Side-chain swaps in a nanobody against a DUF4376 domain-containing protein

Target, a DUF4376 domain-containing protein from an unclassified Caudoviricetes virus: MENVRYLESGSIQADIDGQTFVIPDDMGNRYRQMVEDWVNQGNEIAPYAPPRPTSNQINAERERRIAQGISIQVTGIGTIPITGTTQDTRNLQSLFSVASSRIAMGDTTTITPFRDANNATQNLTPGQIVELFLKSTAYVSYLYDKSWTIKAMDPIPYNFADDEYWTD

Starting nanobody: EVQLVESGGGLVQPGGSLRLSCVGSGRTFSLYDMGWYRQAPGQEPEFLARISSNGLTIYADSVKGRFTISRDLAKSTVYLQMDYLKPEDTAVYYCNAERIFTGKEAWGQGTQVTVSS

The predicted pose of the binder on its target:
Amino acid sequence: MENVRYLESGSIQADIDGQTFVIPDDMGNRYRQMVEDWVNQGNEIAPYAPPRPTSNQINAERERRIAQGISIQVTGIGTIPITGTTQDTRNLQSLFSVASSRIAMGDTTTITPFRDANNATQNLTPGQIVELFLKSTAYVSYLYDKSWTIKAMDPIPYNFADDEYWTD
Amino acid sequence: EVQLVESGGGLVQPGGSLRLSCVGSGRTFSLYDMGWYRQAPGQEPEFLARISSNGLTIYADSVKGRFTISRDLAKSTVYLQMDYLKPEDTAVYYCNAERIFTGKEAWGQGTQVTVSS
Repeated sequence: MENVRYLESGSIQADIDGQTFVIPDDMGNRYRQMVEDWVNQGNEIAPYAPPRPTSNQINAERERRIAQGISIQVTGIGTIPITGTTQDTRNLQSLFSVASSRIAMGDTTTITPFRDANNATQNLTPGQIVELFLKSTAYVSYLYDKSWTIKAMDPIPYNFADDEYWTD
Repeated sequence: EVQLVESGGGLVQPGGSLRLSCVGSGRTFSLYDMGWYRQAPGQEPEFLARISSNGLTIYADSVKGRFTISRDLAKSTVYLQMDYLKPEDTAVYYCNAERIFTGKEAWGQGTQVTVSS
């Protein structure tokens, strides 16, 4: 009798003679009685262990953190909270394109109003818009790097969603 | 968690030049805004120059045109080139790093610059 463990349901999974059985936790069951005899010989049934996290679950946590956003330090302004939703990312990228063109044409002073994640209006120069956008992409890259580190762990921790894996 | 060590200070005559270096340790130097400040005895610290993590620079009016901030990400080093030095530039010069996501700061121990005949 090998690989004897509880399942989440309370049933017992065991390998008997090279076959895997799912045994009800019912002493009327012949295999459950065999497991009990095996326990009485000094063996232990392993506790339920949930499946290890998958790469898809780690990706989902990364995407949740991207969409949640971050506060970014912008020179001359201070803290600007942003979100990373698809719409907000597209809007900021459009502002970045315009700001970059303005800088290339020698315009460093035109103010563009930007509504932050707290619905406060930030009045940004072209340079401040470029800084905000590029720092936002640095955050996304940082989260991707964290997700790759987690995926390389053996085993992948059950608590992979805890902040300790996604922050310094 | 970044540690900063300044170097390059010393004694220089008025009109001379110095180049300060600030070597950082830690993982990702590119996630920091870097800056230079100075403090003369009995005075408040004075902002001089800043280079953001994306390479944008800003200068205090008092040093614009005379001081140049730059960096080498591969060497984890930030520089302050100081030209046309004056006696009033005499101070302890400090390197600063500010993490772009938290605002947490790290400071070096400082390097003395003395401009005197």

Residues are numbered sequentially along each chain, not by an antibody scheme. All structures and binding effects here are computed predictions; none is measured.

The target site combines a helical surface (G127, V130, E131, L134, K135, A138, Y139, Y142), strand residues I70 and Q73, and loop residues T75, G76, T167 and D168. The binder starts with L31 and D33 of CDR1 near the helical surface, R50, N54, L56 and I58 of CDR2 around target T75, E131 and L134, and R99, I100 and F101 of CDR3 spanning strand, helix and target D168.

Every swap is in the binder. Each round is built on and compared with the reference, meaning the best design so far.

Round 1. Q: Could S52W weaken the interaction with the target? A: Yes, it likely weakens it greatly. In CDR2, S52 only grazes target T75, E131 and K135. With tryptophan there, the binder has no reliable modelled placement. A plausible reading is that the gap beside these residues accepts a small side chain but not a bulky double ring.

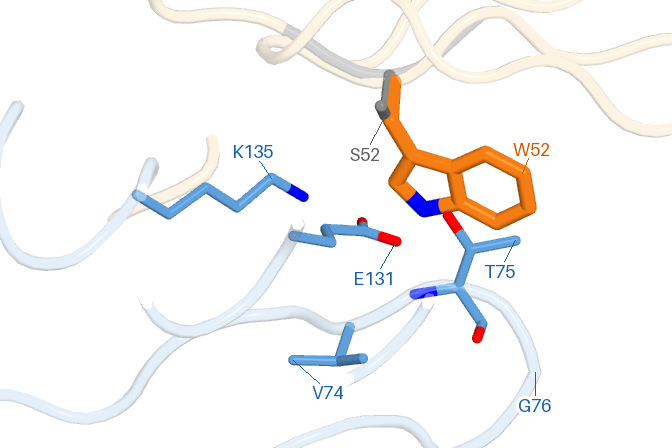
S52W overlaid on the reference pose near target T75, E131 and K135, with the old side chain gray, the new one orange and target residues blue. These views use one predicted model apiece and draw its polar contacts as dashes; the text follows the consensus of the predictions, so the two can differ.

Round 2. Q: How would you describe the impact of R50K, S52A and F101P together on binding? A: Strongly negative, most likely. In the reference, R50 of CDR2 hydrogen-bonds to target T75, S52 makes only light contact, and F101 of CDR3 rests against target I70, A138 and Y139. The variant's position is uncertain. Proline removes an aromatic ring and constrains the backbone, but no single swap can be blamed.

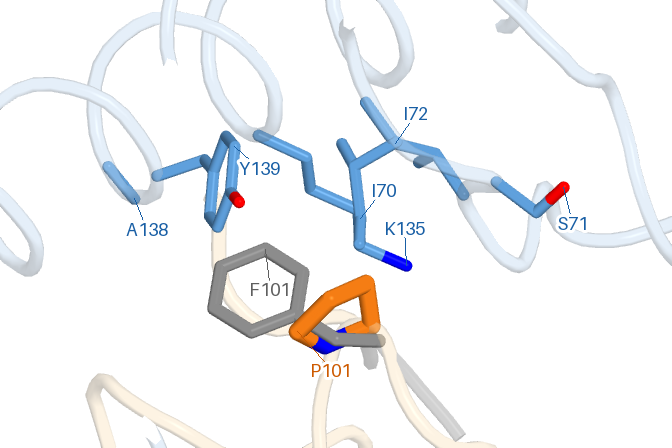
F101P superposed on the reference pose, with target I70, A138 and Y139.

Round 3. Q: What is the binding consequence of F101L? A: Greatly reduced binding is predicted. The ring of F101 lies among target I70, A138 and Y139, whereas the leucine variant cannot be placed with confidence. Leucine is also hydrophobic, so this patch probably calls for the size and flat face of the ring as well.

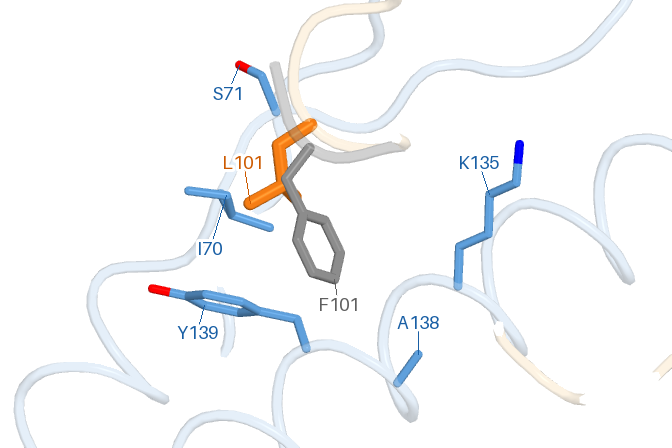
F101L beside target I70, A138 and Y139.

Round 4. Q: Would I100E strengthen how the binder grips the target? A: No, the predicted grip is far weaker. In CDR3, I100 leans on target K135 and forms a backbone-to-backbone hydrogen bond with target Q73. No dependable complex emerges with glutamate. Although an acid might seem a good partner for lysine, the position may need nonpolar contact with the lysine's hydrocarbon stem.

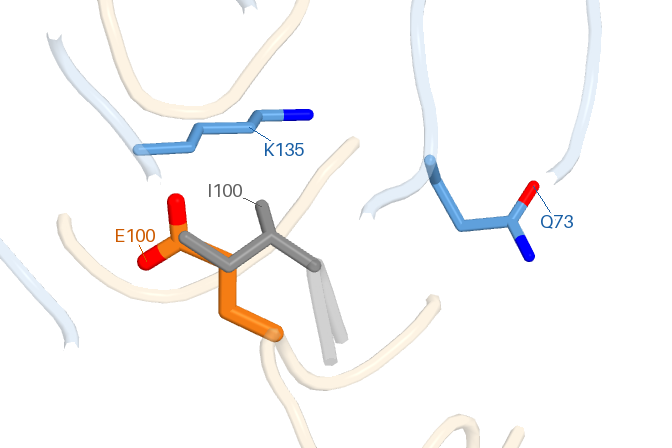
I100E with target Q73 and K135.

Round 5. Q: Might S52M weaken the interaction? A: Yes, it likely weakens it severely. The serine's light contact with target T75, E131 and K135 gives way to an unresolved binding position. Methionine is flexible where tryptophan is rigid, yet both fare badly, which suggests a shortage of room.

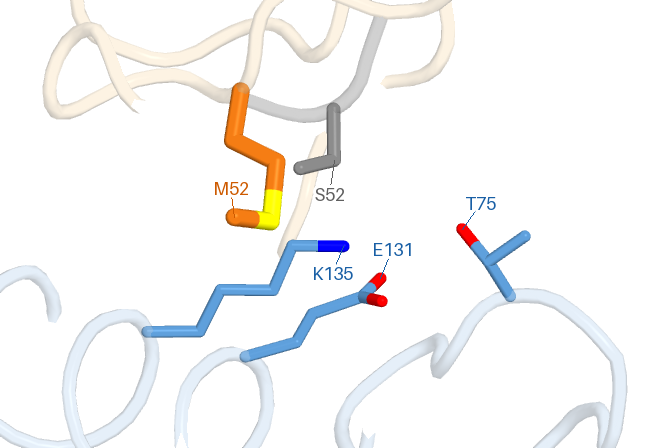
S52M near target T75, E131 and K135.

Round 6. Q: What impact does S53G have on binding? A: Negative, most likely. S53 of CDR2 brushes target K135, while glycine holds no steady contact. Elsewhere, binder R27 gains contact and a salt bridge with target D168, but this does not rescue the design. Glycine may make the loop too flexible; the contacts alone say little.

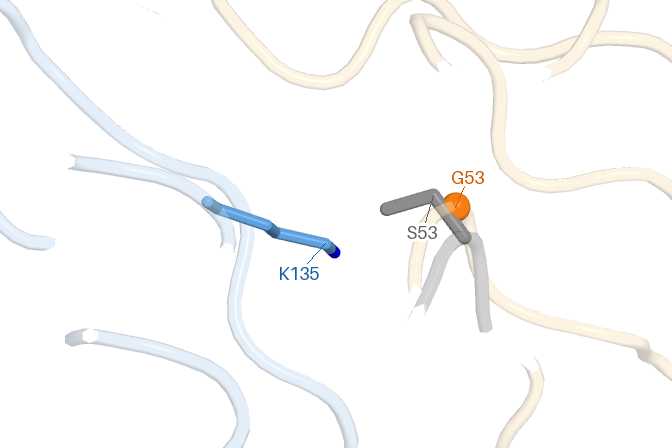
S53G beside target K135.

Round 7. Q: How would you summarise the binding consequence of N54S? A: Reduced binding is expected. N54 of CDR2 sits against target E131 and L134, and the shorter serine reaches only E131. Binder L31 also loses target Y142, and the backbone bond between binder I100 and target Q73 disappears. Contact with L134 may help seat the binder as a whole.

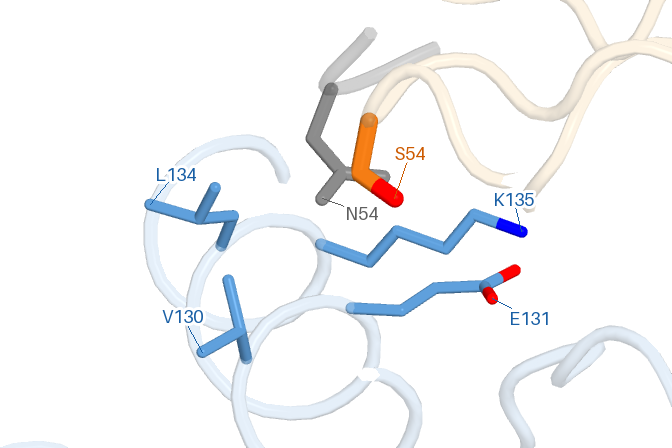
N54S with target V130, E131, L134 and K135.

Round 8. Q: Would D33Q, R99Y and T102N together strengthen the grip? A: No, they are predicted to weaken it sharply. D33 of CDR1 forms a salt bridge with target K135, despite lying near the like-charged target E131. In CDR3, R99 pairs with target D168 and T102 skims target Q73. The swaps remove the charges behind these salt bridges and leave no trustworthy placement, but their separate effects are unknown.

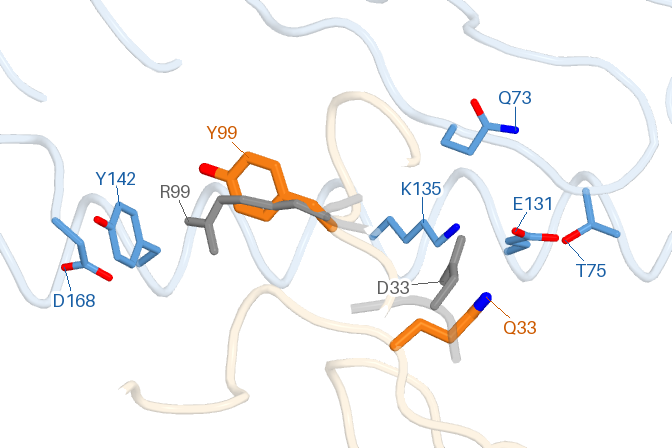
D33Q and R99Y among target E131, K135, Y142 and D168.

Round 9. Q: Could D33W, E98N and F101I together weaken the interaction? A: Yes, probably by a wide margin. Tryptophan replaces the binder's acidic partner for target K135, and isoleucine replaces the ring beside target I70, A138 and Y139. E98 of CDR3 has only marginal contact with target Q73 to lose. The variant has no settled position. This fits the earlier sensitivity of F101, without isolating it.

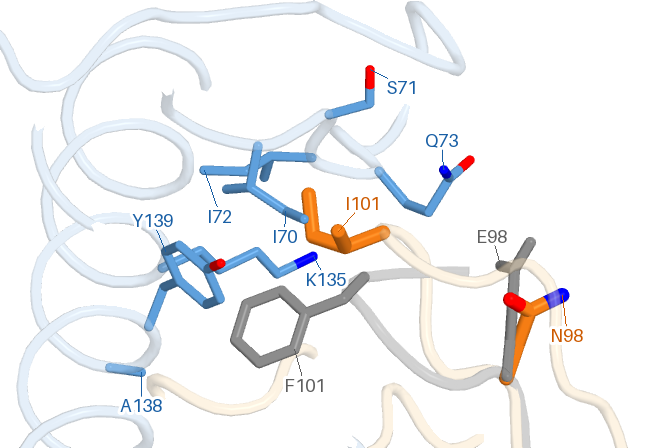
F101I and E98N overlaid on the reference pose, with target I70, Q73, A138 and Y139.

Round 10. Q: How would you describe the impact of S52P on binding? A: Positive, most likely. Where serine only grazes the target, proline fits against target E131, and binder R27 also comes into contact with target D168. Proline's compact ring may fill a space too tight for tryptophan or methionine, and may steady CDR2. The S52P design becomes the reference.

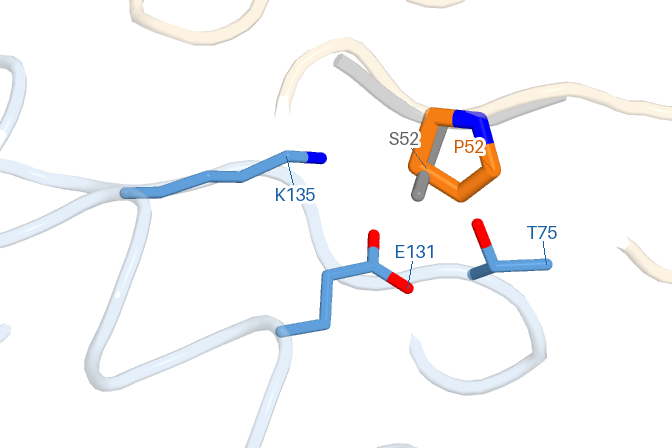
S52P near target T75, E131 and K135.

Round 11. Q: What is the binding consequence of combining D33Q, R50S and R99V? A: Much reduced binding is predicted. The swaps remove the side chains that form salt bridges with target K135 and D168, along with R50, which touches and hydrogen-bonds to target T75. No credible arrangement is found. Every variant lacking D33 has fared badly, but always with other swaps present.

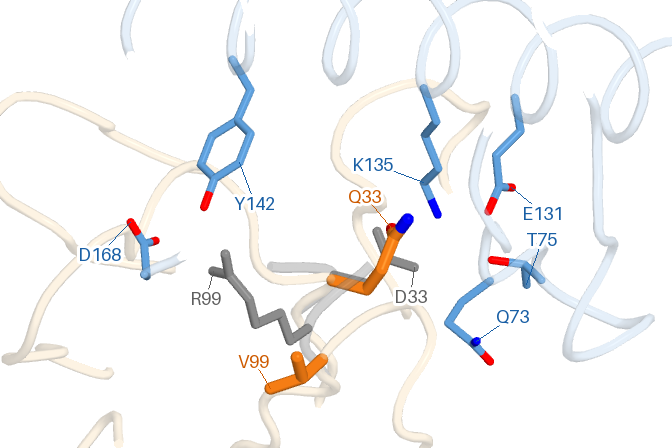
D33Q and R99V superposed on the reference pose, with target E131, K135, Y142 and D168.

Round 12. Q: Would R99H strengthen how the binder grips the target? A: Yes, it is predicted to strengthen binding. The salt bridge to target D168 goes, and histidine merely brushes target Q73. Binder R27 loses D168 too, while binder F101 gains a backbone hydrogen bond to Q73. The smaller ring may let CDR3 settle better along the strand. R99H joins S52P in the reference.

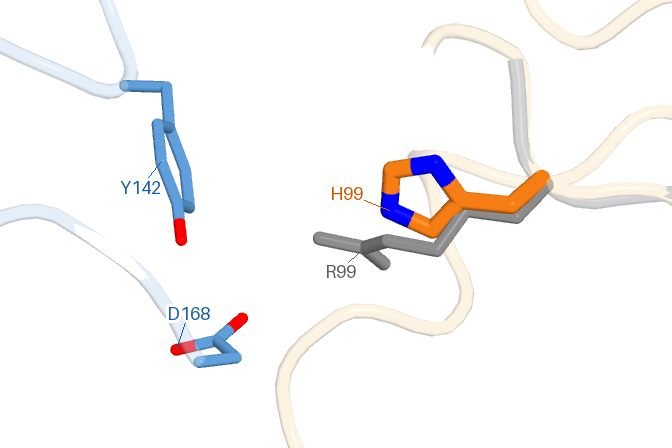
R99H with target Y142 and D168.

Round 13. Q: Could H99T weaken the interaction? A: Yes, it likely weakens it a great deal. Histidine and threonine both make only faint contact with target Q73, though binder R50 no longer nestles against target T75. These contacts do not explain so large a drop. One possibility is that a short, branched side chain supports the shape of CDR3 poorly.

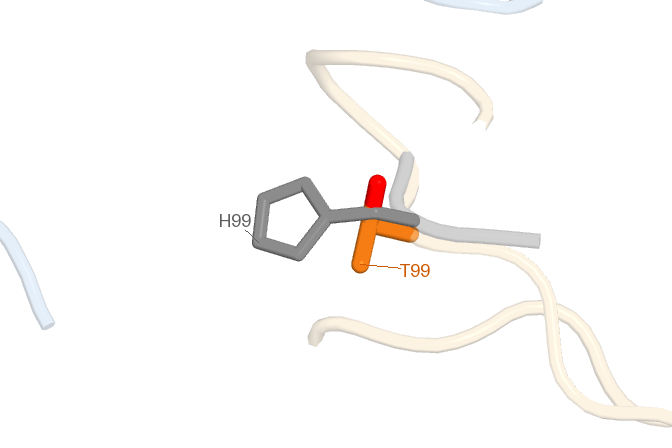
H99T, with no target residue close enough to be drawn.

Round 14. Q: What impact does R50K alone have on binding? A: Negligible, most likely. Lysine keeps both the hydrogen bond and the close fit with target T75, and arginine's close approach to the like-charged target K135 is gone. Either long, basic side chain seems to serve. The reference keeps R50.

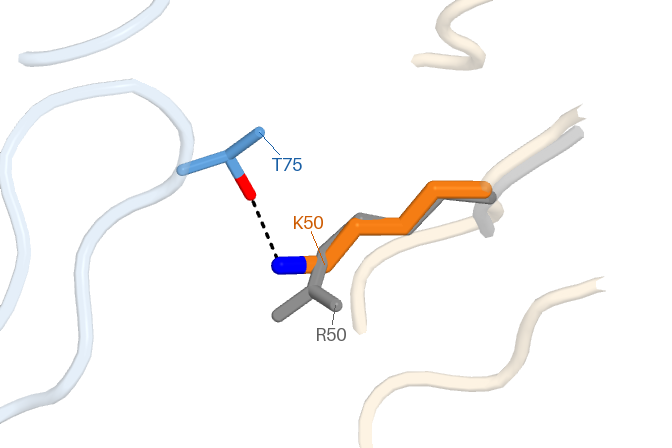
R50K beside target T75.

Round 15. Q: How would you summarise the binding consequence of E98Y? A: Essentially unaltered binding is expected. Glutamate hardly reaches target Q73, whereas tyrosine lies against it. The added contact brings no clear benefit, perhaps because covering a polar side chain earns little. The reference keeps E98.

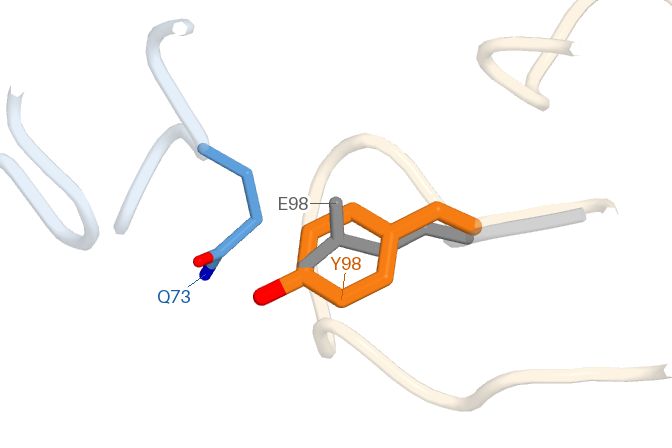
E98Y beside target Q73.

Round 16. Q: Would F101L strengthen the grip in the present reference? A: No, the predicted grip is much weaker. F101 here contacts target I70, I72 and Y139. Leucine keeps I70, Y139 and the backbone hydrogen bond to target Q73, but loses I72. As in round 3, the smaller side chain probably fills this hydrophobic patch less completely.

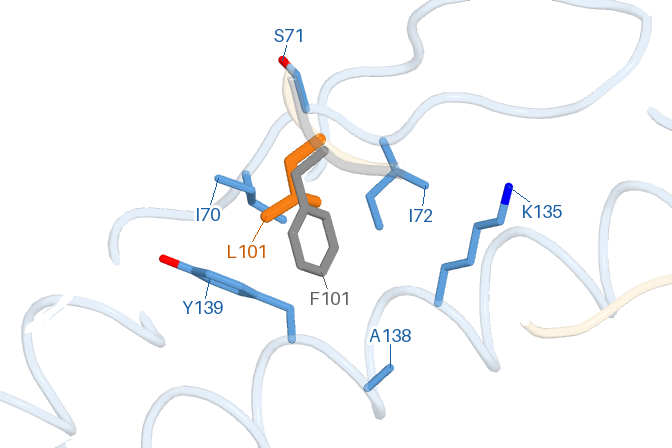
F101L among target I70, I72, A138 and Y139.

Round 17. Q: Might S53T, I100K and G103L together weaken the interaction? A: Yes, they likely weaken it heavily. In the reference, S53 grazes target K135, I100 rests on K135 and bonds to the target Q73 backbone, and binder G103 of CDR3 skims Q73. The variant's placement is unreliable. Lysine could repel K135 and leucine could crowd the strand, but these effects cannot be separated.

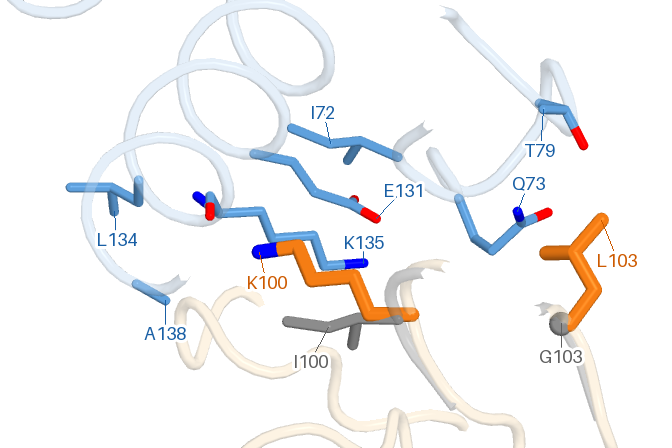
I100K and G103L overlaid on the reference pose, with target I72, Q73, L134 and K135.

Round 18. Q: How would you describe the combined impact of P52S, N54T and L56Q on binding? A: Positive, most likely. Back as serine, position 52 only skims target T75, E131 and K135, while T54 keeps asparagine's contact with target L134. L56 of CDR2 scarcely meets target I103 and G127, but Q56 lies against target T75 and E131, polar neighbours that may suit its amide. The binder also shifts. Its H99 now contacts target Y142 and D168 and hydrogen-bonds to D168, while R50 loses T75 and I100 loses its backbone bond to Q73. No single swap can take the credit, and all three are carried forward.

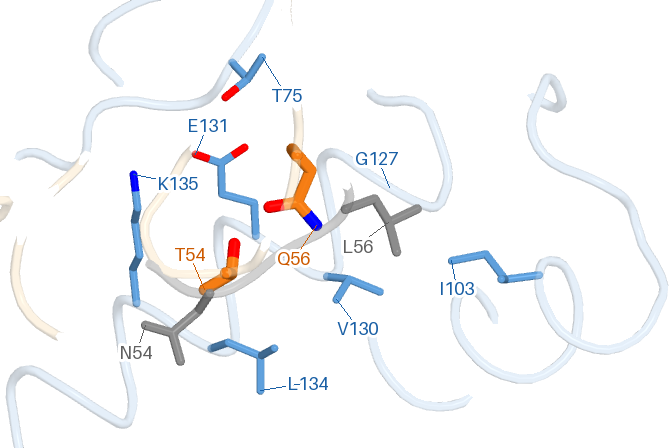
N54T and L56Q with target T75, E131, L134 and K135.

The round 18 design is the best overall, with a confidently modelled interface and predicted binding far better than the start. Since position 52 returns to serine, its net swaps are N54T, L56Q and R99H.

Final nanobody: EVQLVESGGGLVQPGGSLRLSCVGSGRTFSLYDMGWYRQAPGQEPEFLARISSTGQTIYADSVKGRFTISRDLAKSTVYLQMDYLKPEDTAVYYCNAEHIFTGKEAWGQGTQVTVSS

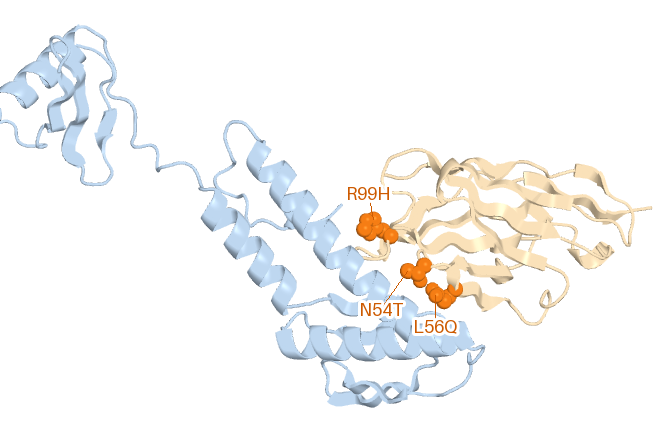
The whole final complex, with the target pale blue, the binder pale orange and side chains that differ from the start as orange spheres.

What does this target want from a binder? Most clearly, the predictions favor phenylalanine at binder position 101, against target I70, A138, Y139 and Y142. Beside it they favor nonpolar I100 on target K135, and histidine at 99, which in the final design reaches target Y142 and D168. D33 keeps its salt bridge with K135 and looks worth retaining, although it is never tested alone. Binder L31 on target Y142 and the hydrogen bond from binder K104 to the D168 backbone add support.

In CDR2, the predictions favor a compact serine or proline at 52, serine over glycine at 53, and a side chain at 54 that reaches target L134, as asparagine and threonine do. Q56 and I58 cover target T75 in the final design. Lysine at 50 and tyrosine at 98 appear tolerated in the earlier pose, without gain.

The predictions argue against large side chains at 52, serine at 54, threonine at 99, glutamate at 100 and leucine at 101. They also caution against judging a swap by added contacts alone, since a design can gain a salt bridge and fare worse, or lose one and improve.